Nanobody designs against Spore-associated protein A

A tyrosine on a strand of Spore-associated protein A from Xanthomonas marked the site studied here, which also held tryptophans, valines and charged side chains of both signs. A script altered a nanobody against it, and each design was compared with the best so far, called the baseline. All structures and changes in binding came from computation, with nothing measured.

Target sequence: MLFGLFGLAHAGAARADGCGGNLIDQKPVSIAGERVGELQLYYNSGNGKNCAVFAHLGSTRGKPLVTSVEVYVCKPNRTNCGVWQWDPWWDRDDGTYAYQAGPVRIDGRDKCVQAMGYLDYKGQTGVAVSGVHCR

Starting nanobody: QVQLVESGGGLVQPGGSLRLSCAASGFTMSRYFFNWYRQVPGQGLEWVTSILVQNQEYYADSVKGRFTVSRDNPKSTVSLQMNSLKPEDTGVYYCMARRIFRPLKYHWGQGTQVTVSS

This is the structural model for those sequences.
């Protein structure tokens, strides 16, 4: 049931309304040598938005775990991507999720964007950071 | 109750090295990633490097290959080794801690001056 239908009936819009567009980056996360999650970043040329999810993989699928994903616009001039610098142009989803955090979206037209994802599992926090993607 | 204190700044000639330290008292280190920023004269605040909870290191292009960030959670310290320093590296260097889950929190140190000049 849960894995057989996108946008299953759990909280978090990710299951009903995953990212559209094309996948432009994916970054896995390992905890204790096990690949347990993946940050995915998309761009939809139809609406100009970047969209990110952080998906559980392997043994974390179906386990309610603290999971977060965020997407943000880099600081002006695109010389350094700016979420590390308190950039207020972002979208974020946090919660205890069984399958994924997100989707989260931000306008990517004429912008550089970056995404990050986090998973708490087995007493450790796994982190993925996308590359910087500019339009 | 948390506090970040930078140290190790100073005057150095071009091509020299410095090692900055950030003492992070009161932090649950595994819940924060740490960052170095610098305030360069005539420019805004510039991101330099970050070190995440799994020790992933990220660097601005201008310092990549010359600077190395590290963290020592048992000692509650973050360090920045700066090699092959250039005059454009002159500035006030700040340590910043960002909490990775809610509640979201940002903490800044007071900074340490680095001056690269002949």
């Amino acid at each position: 049931m849960l894995f057989g239908l996108f946008g299953l009936a759990h909280a978090g819009a990710a299951r009903a309304d995953g990212c559209g567009g094309n996948l432009i980056d994916q970054k896995p996360v390992s905890i204790a040598g096990e690949r347990v999650g993946e940050l995915q970043l998309y761009y939809n040329s139809g609406n100009g938005k970047n969209c990110a999810v952080f998906a559980h993989l392997g043994s974390t699928r179906g386990k309610p775990l603290v999971t977060s994903v965020e997407v943000y616009v880099c600081k002006p001039n695109r010389t350094n991507c700016g979420v590390w610098q308190w950039d207020p142009w972002w979208d974020r989803d946090d919660g205890t999720y069984a399958y994924q955090a997100g989707p989260v979206r931000i306008d990517g037209r004429d912008k550089c964007v970056q995404a990050m994802g986090y998973l708490d599992y087995k007493g450790q926090t796994g982190v993925a950071v996308s590359g910087v993607h500019c339009r | 109750q948390v506090q970040l204190v930078e140290s190790g700044g100073g005057l150095v000639q071009p091509g020299g090295s410095l090692r900055l330290s950030c003492a992070a008292s009161g932090f649950t280190m595994s819940r924060y990633f740490f960052n170095w920023y610098r305030q360069v004269p005539g420019q805004g605040l510039e991101w330099v490097t970050s070190i995440l909870v799994q020790n992933q290191e990220y660097y601005a292009d201008s310092v990549k290959g010359r600077f190395t960030v590290s963290r020592d959670n048992p000692k509650s310290t973050v360090s920045l080794q700066m090699n092959s320093l250039k005059p454009e590296d002159t500035g006030v260097y700040y340590c910043m801690a960002r909490r990775i889950f809610r509640p979201l929190k940002y903490h800044w140190g007071q900074g340490t001056q680095v001056t690269v000049s002949s």

Numbering runs sequentially along each chain, without an antibody scheme. Target residues are labelled as such, and all others belong to the nanobody. At the start, CDR3 lay across target Y118 and R92, CDR2 met target V127 and V129, and the framework reached the target's N80–W86 loop.

The first design was Y58F/L104I. In CDR2, Y58 had rested on target V129, and in CDR3, L104 lay against target W90 and R92. The pair was predicted to strengthen binding and became the baseline. F58 added target N80, I104 kept both partners, and F33 and S50 picked up target V83. Removing the hydroxyl may have allowed closer packing, though neither substitution was tested alone.

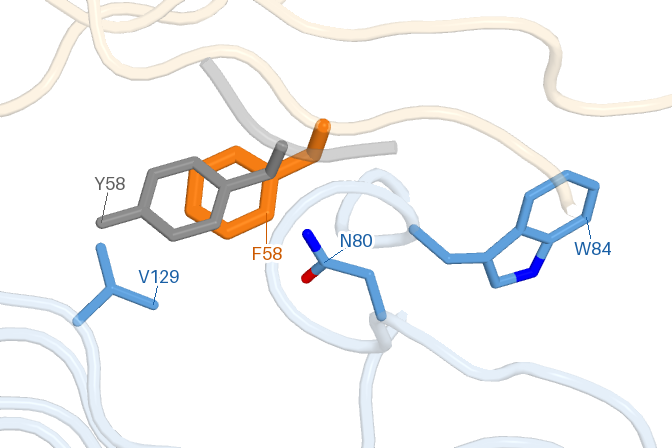
Y58F near target N80, W84 and V129, with the old side chain gray, the new one orange and target residues blue. In every panel, a dashed line is a polar contact in that particular model; the text follows the consensus of the predictions, so the two can differ.

Next came S30F/S50D/F101Y/R102T. S30 grazed target T125, S50 touched target V83, F101 nestled among target V66, S68, Y118, D120 and T125, and R102 formed a salt bridge with target D94. Predicted binding weakened sharply. F30 gained nothing, while D50, Y101 and T102 hydrogen-bonded to the target's V83 backbone, D120 and D94 respectively. The salt bridge and packing on target T125 were lost, and an acid beside a valine may have been costly.

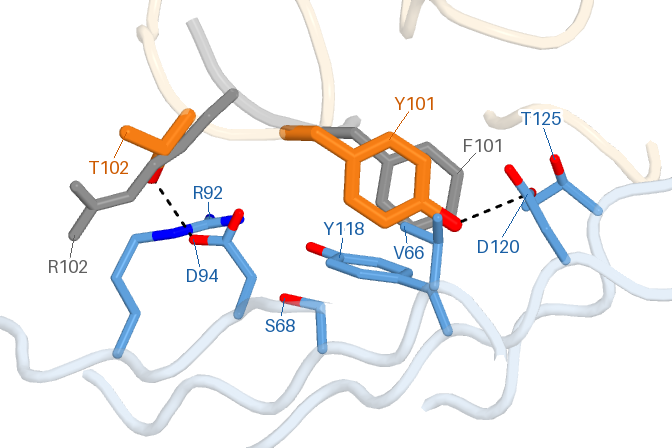
F101Y and R102T with target V66, S68, R92, D94, Y118, D120 and T125.

S30K/I100M/F101Y/Y106M revisited two of those positions. It also replaced I100, which lay on target Y118 and T125, and Y106, which touched target W86 and bonded to the target Q85 backbone. This set was predicted to weaken binding. K30 found no steady partner, M100 kept isoleucine's contacts, and Y101 again bonded to target D120. M106 lay on target W84 and W86 but gave up the hydrogen bond, one possible cost.

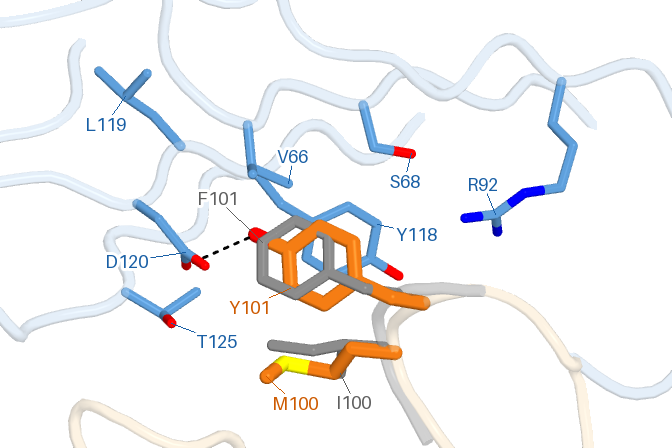
F101Y and I100M among target V66, S68, R92, Y118, D120 and T125.

In V53I/Q56M/F58L/R98H, V53 had lain on target T125 and V127, Q56 had bonded to the target V127 backbone, and F58 had covered target N80 and V129. R98 had paired with target E70 and bonded to target Y118. A large loss of binding was predicted. I53 kept its partners, but M56 traded its hydrogen bond for packing on target V129, L58 lost steady contact, and H98 only brushed the surface. Histidine was probably too short and too weakly charged to replace arginine.

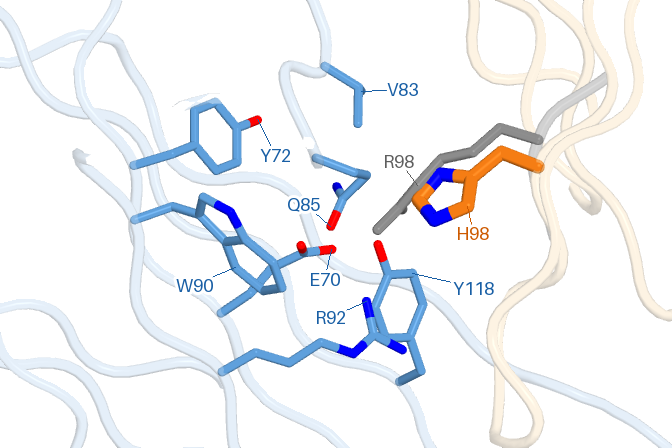
R98H near target E70, Y72, R92 and Y118.

F33H/Q54D/I100V/Y106K touched all three CDRs. F33 had contacted target V83, Q54 had bonded to the target's S30 and V127 backbone, and I100 and Y106 still sat by target Y118 and W86. The combination was predicted to strengthen binding and was carried forward. H33 lay against target M116, Y118 and V127 and hydrogen-bonded to Y118, as R98 ceased to. D54 rested on target V127, V100 stayed on target Y118, and K106 bonded to the target W86 backbone. A polar ring plausibly suited the tyrosine, but the credit could not be divided.

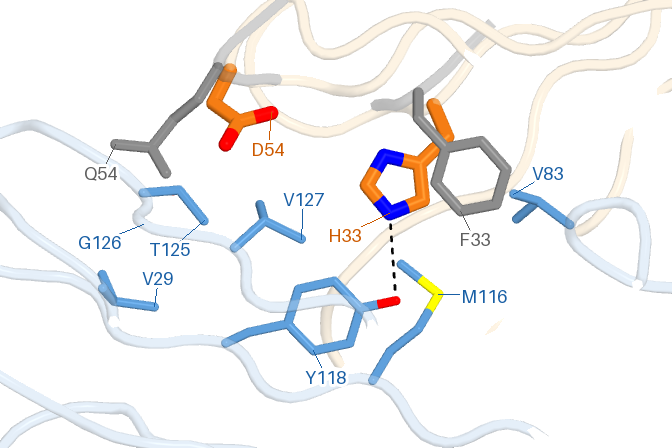
F33H and Q54D with target V83, M116, Y118, T125 and V127.

N55G/K105E changed a CDR2 and a CDR3 residue, neither in steady contact with the target. Binding was predicted to weaken greatly, and no reliable complex emerged. Contacts offered no explanation, though reversing a charge could have disturbed CDR3.

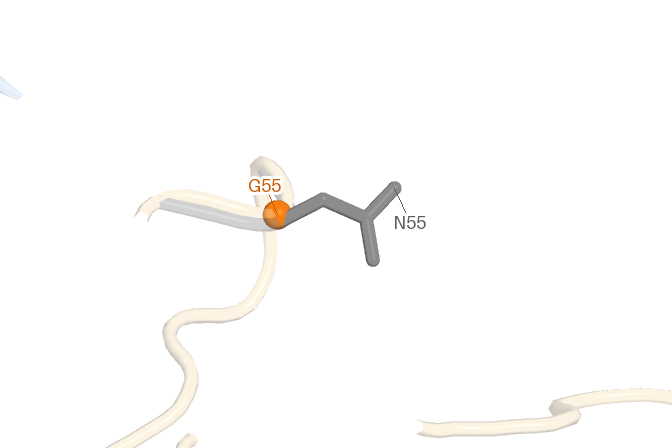
N55G overlaid on the baseline pose, with no target residue close enough to draw.

S50D/R98K/V100I/K106L altered the residues on target V83, E70, Y118 and the W86 backbone, respectively. The prediction was weaker binding. K98 preserved the salt bridge and I100 regained target T125 and a backbone bond to target R92, but D50 only skimmed target G82 and L106 lost its hold. Those losses at the target's loop may have outweighed the gains.

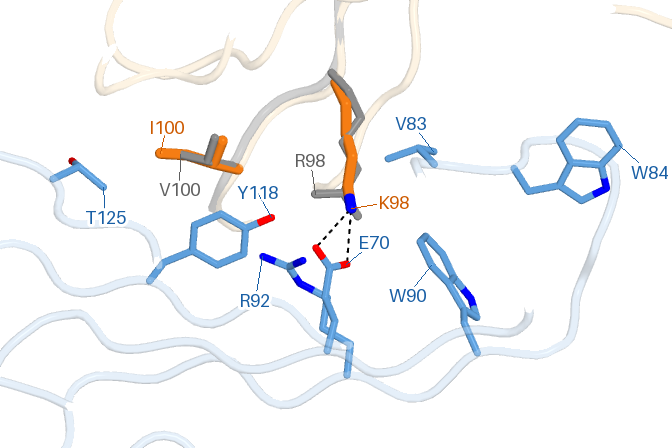
R98K and V100I near target E70, V83, W84, R92, Y118 and T125.

F58Y/R102L restored the hydroxyl beside target V129 and replaced the arginine lying on target D94. Predicted binding fell steeply, leaving no trustworthy pose. Leucine offers little to an aspartate, and tyrosine had been accommodated in the starting design, so R102L seemed the likelier cause.

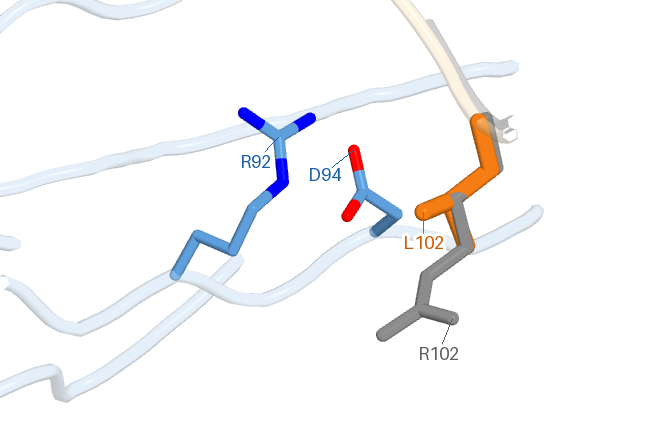
R102L overlaid on the baseline pose beside target R92 and D94.

H33Y/V53I/F101T/R102K changed the histidine bonded to target Y118, the valine on target T125, the phenylalanine between target V66 and D120, and the arginine on target D94. These were predicted to weaken binding severely, and the placement was uncertain. Threonine probably could not cover the broad patch under F101, and tyrosine at 33 may have been crowded.

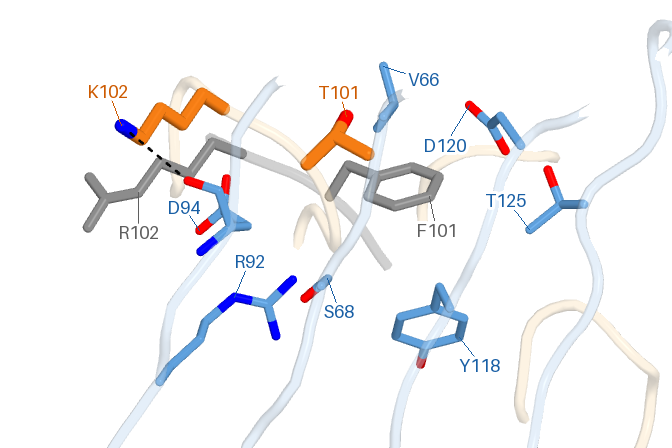
F101T and R102K with target V66, S68, D94, Y118, D120 and T125.

In R31M/S50N, the CDR1 arginine had formed a salt bridge with target D120 and a hydrogen bond to target T125, while S50 touched target V83. Much weaker binding was predicted, without a dependable pose. Methionine cannot reproduce those polar bonds, and asparagine may have been too bulky.

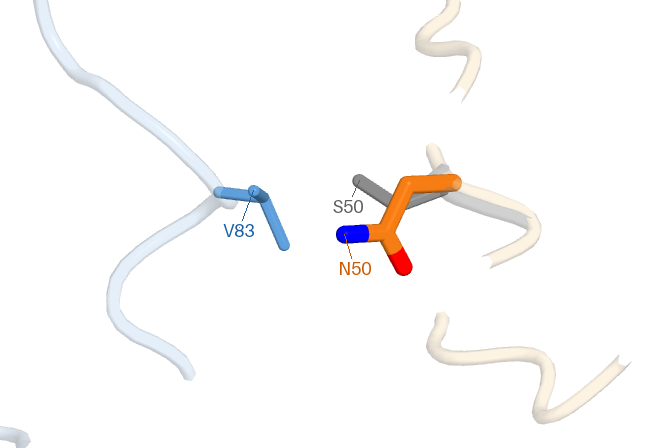
S50N overlaid on the baseline pose next to target V83.

N35R/R98K/F101L/R102Q replaced N35, which barely reached target V83, and the CDR3 residues on target E70, Y118 and D94. This design was predicted to weaken binding substantially. R35 met target W84, K98 held the salt bridge, and Q102 bonded to target D94. L101 retained only target V66 and D120, suggesting that this patch needed a ring.

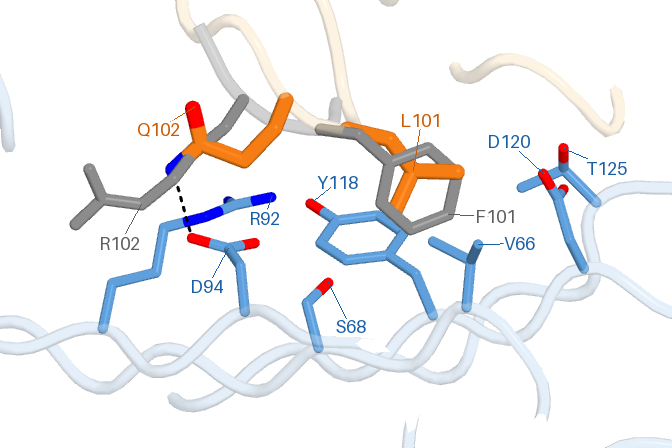
F101L and R102Q among target V66, S68, D94, Y118, D120 and T125.

F58S/R102G cut back the side chains resting on target V129 and D94. The predicted result was far weaker binding and no credible pose. Serine would leave the valine largely uncovered and glycine could loosen CDR3, so either might have been responsible.

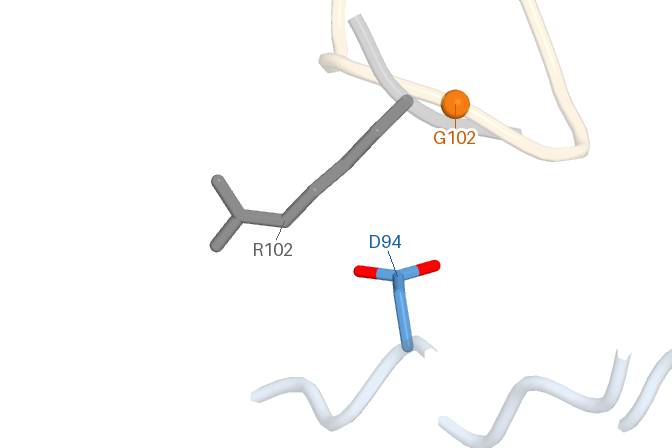
R102G overlaid on the baseline pose near target D94.

R31P/S50G/V53I/F58Y altered the contacts with target D120, V83, T125 and V129, respectively. Predicted binding dropped heavily, and the nanobody could not be placed with confidence. Proline removed the charge facing target D120 and may also have distorted CDR1.

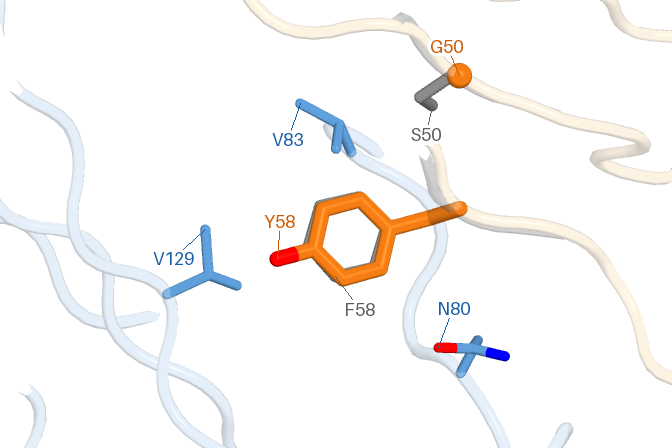
F58Y and S50G overlaid on the baseline pose with target N80, V83 and V129.

In N35R/L52T/F58L/I104V, N35 and L52 had only light contacts around target V83, while F58 lay on target V129 and I104 on target R92. Binding was predicted to weaken considerably. The pose shifted, although L58 and V104 kept those partners and T52 met target V127. R35 hardly touched the target, and making room for its bulk may have displaced the nanobody.

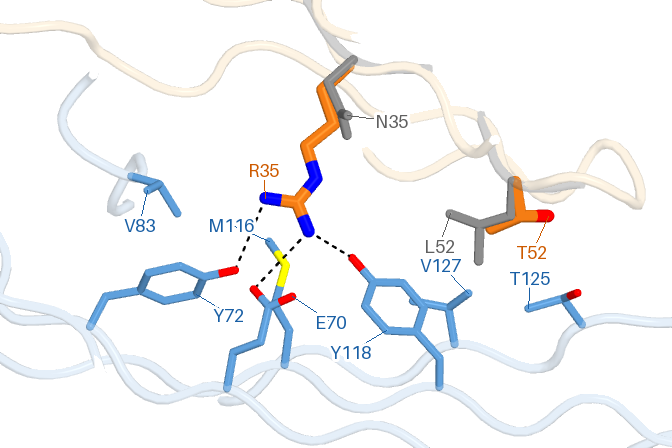
N35R and L52T, with the old binder overlaid on the new pose, near target E70, V83, Y118 and V127.

S50P/L52Y/R98N/K106R replaced two CDR2 residues by target V83, the arginine paired with target E70, and the lysine bonded to the target W86 backbone. A major weakening was predicted, with no convincing complex. Asparagine could not keep the salt bridge, and proline may have strained the strand leading into CDR2.

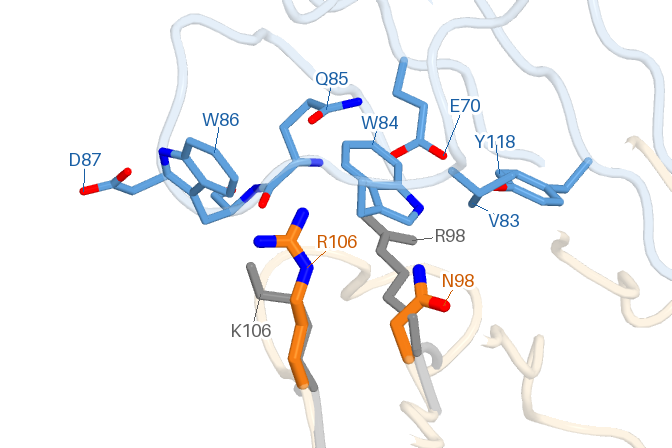
K106R and R98N overlaid on the baseline pose near target E70, W84, W86 and Y118.

M29F/N55G/R99K/R102G changed three residues lacking steady target contact, plus the arginine on target D94. It was predicted to strengthen binding and became the baseline. The first three positions stayed out of contact, while the G102 backbone bonded to target R92 and D94. F101 added target T67 and L119, Y37 packed against target W84, and H33 left target M116. Glycine may have let CDR3 settle closer while removing a positive charge near target R92. Because N55G and R102G were tolerated here, K105E and F58S looked the likelier causes of the earlier losses.

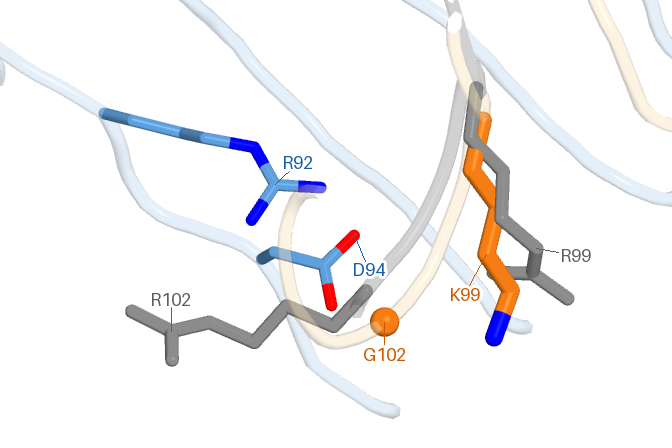
R102G and R99K beside target R92 and D94.

That design was the best overall, with a confidently modelled interface and far stronger predicted binding than the start. It carried M29F/F33H/Q54D/N55G/Y58F/R99K/I100V/R102G/L104I/Y106K.

Final nanobody: QVQLVESGGGLVQPGGSLRLSCAASGFTFSRYHFNWYRQVPGQGLEWVTSILVDGQEFYADSVKGRFTVSRDNPKSTVSLQMNSLKPEDTGVYYCMARKVFGPIKKHWGQGTQVTVSS

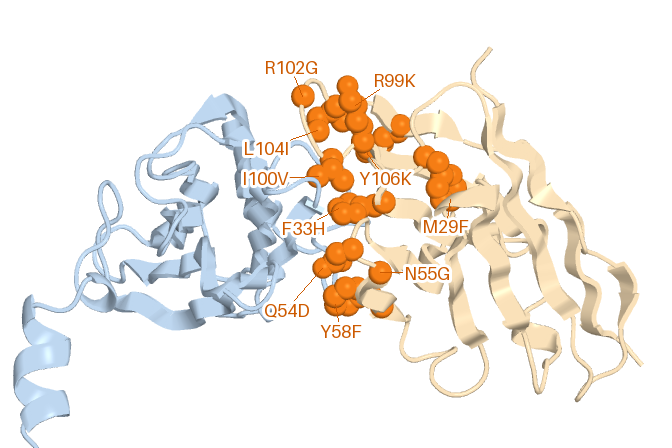
The final complex, with the target pale blue, the binder pale orange and side chains that differ from the start as orange spheres.

The predictions favored a CDR3 lying close to the target's strands, with phenylalanine at 101 spanning target V66 to T125, valine at 100 on target Y118, and glycine at 102 presenting its backbone to target R92 and D94. They also favored arginines at 31 and 98 facing target D120 and E70, histidine at 33 bonding to target Y118, and glutamine at 56 bonding to the target V127 backbone. Phenylalanine at 58 covered target V129, isoleucine at 104 lay on target W90, and serine at 50 sat with Y37 and W47 against target W84.

Designs fared worse when they removed either arginine, replaced S50 or F101, shrank F58, put arginine at 35 or made 105 acidic. Since substitutions always came in groups, these preferences were inferences, but the predictions generally favored preserving both salt bridges and the aromatic packing over adding hydrogen bonds at their expense.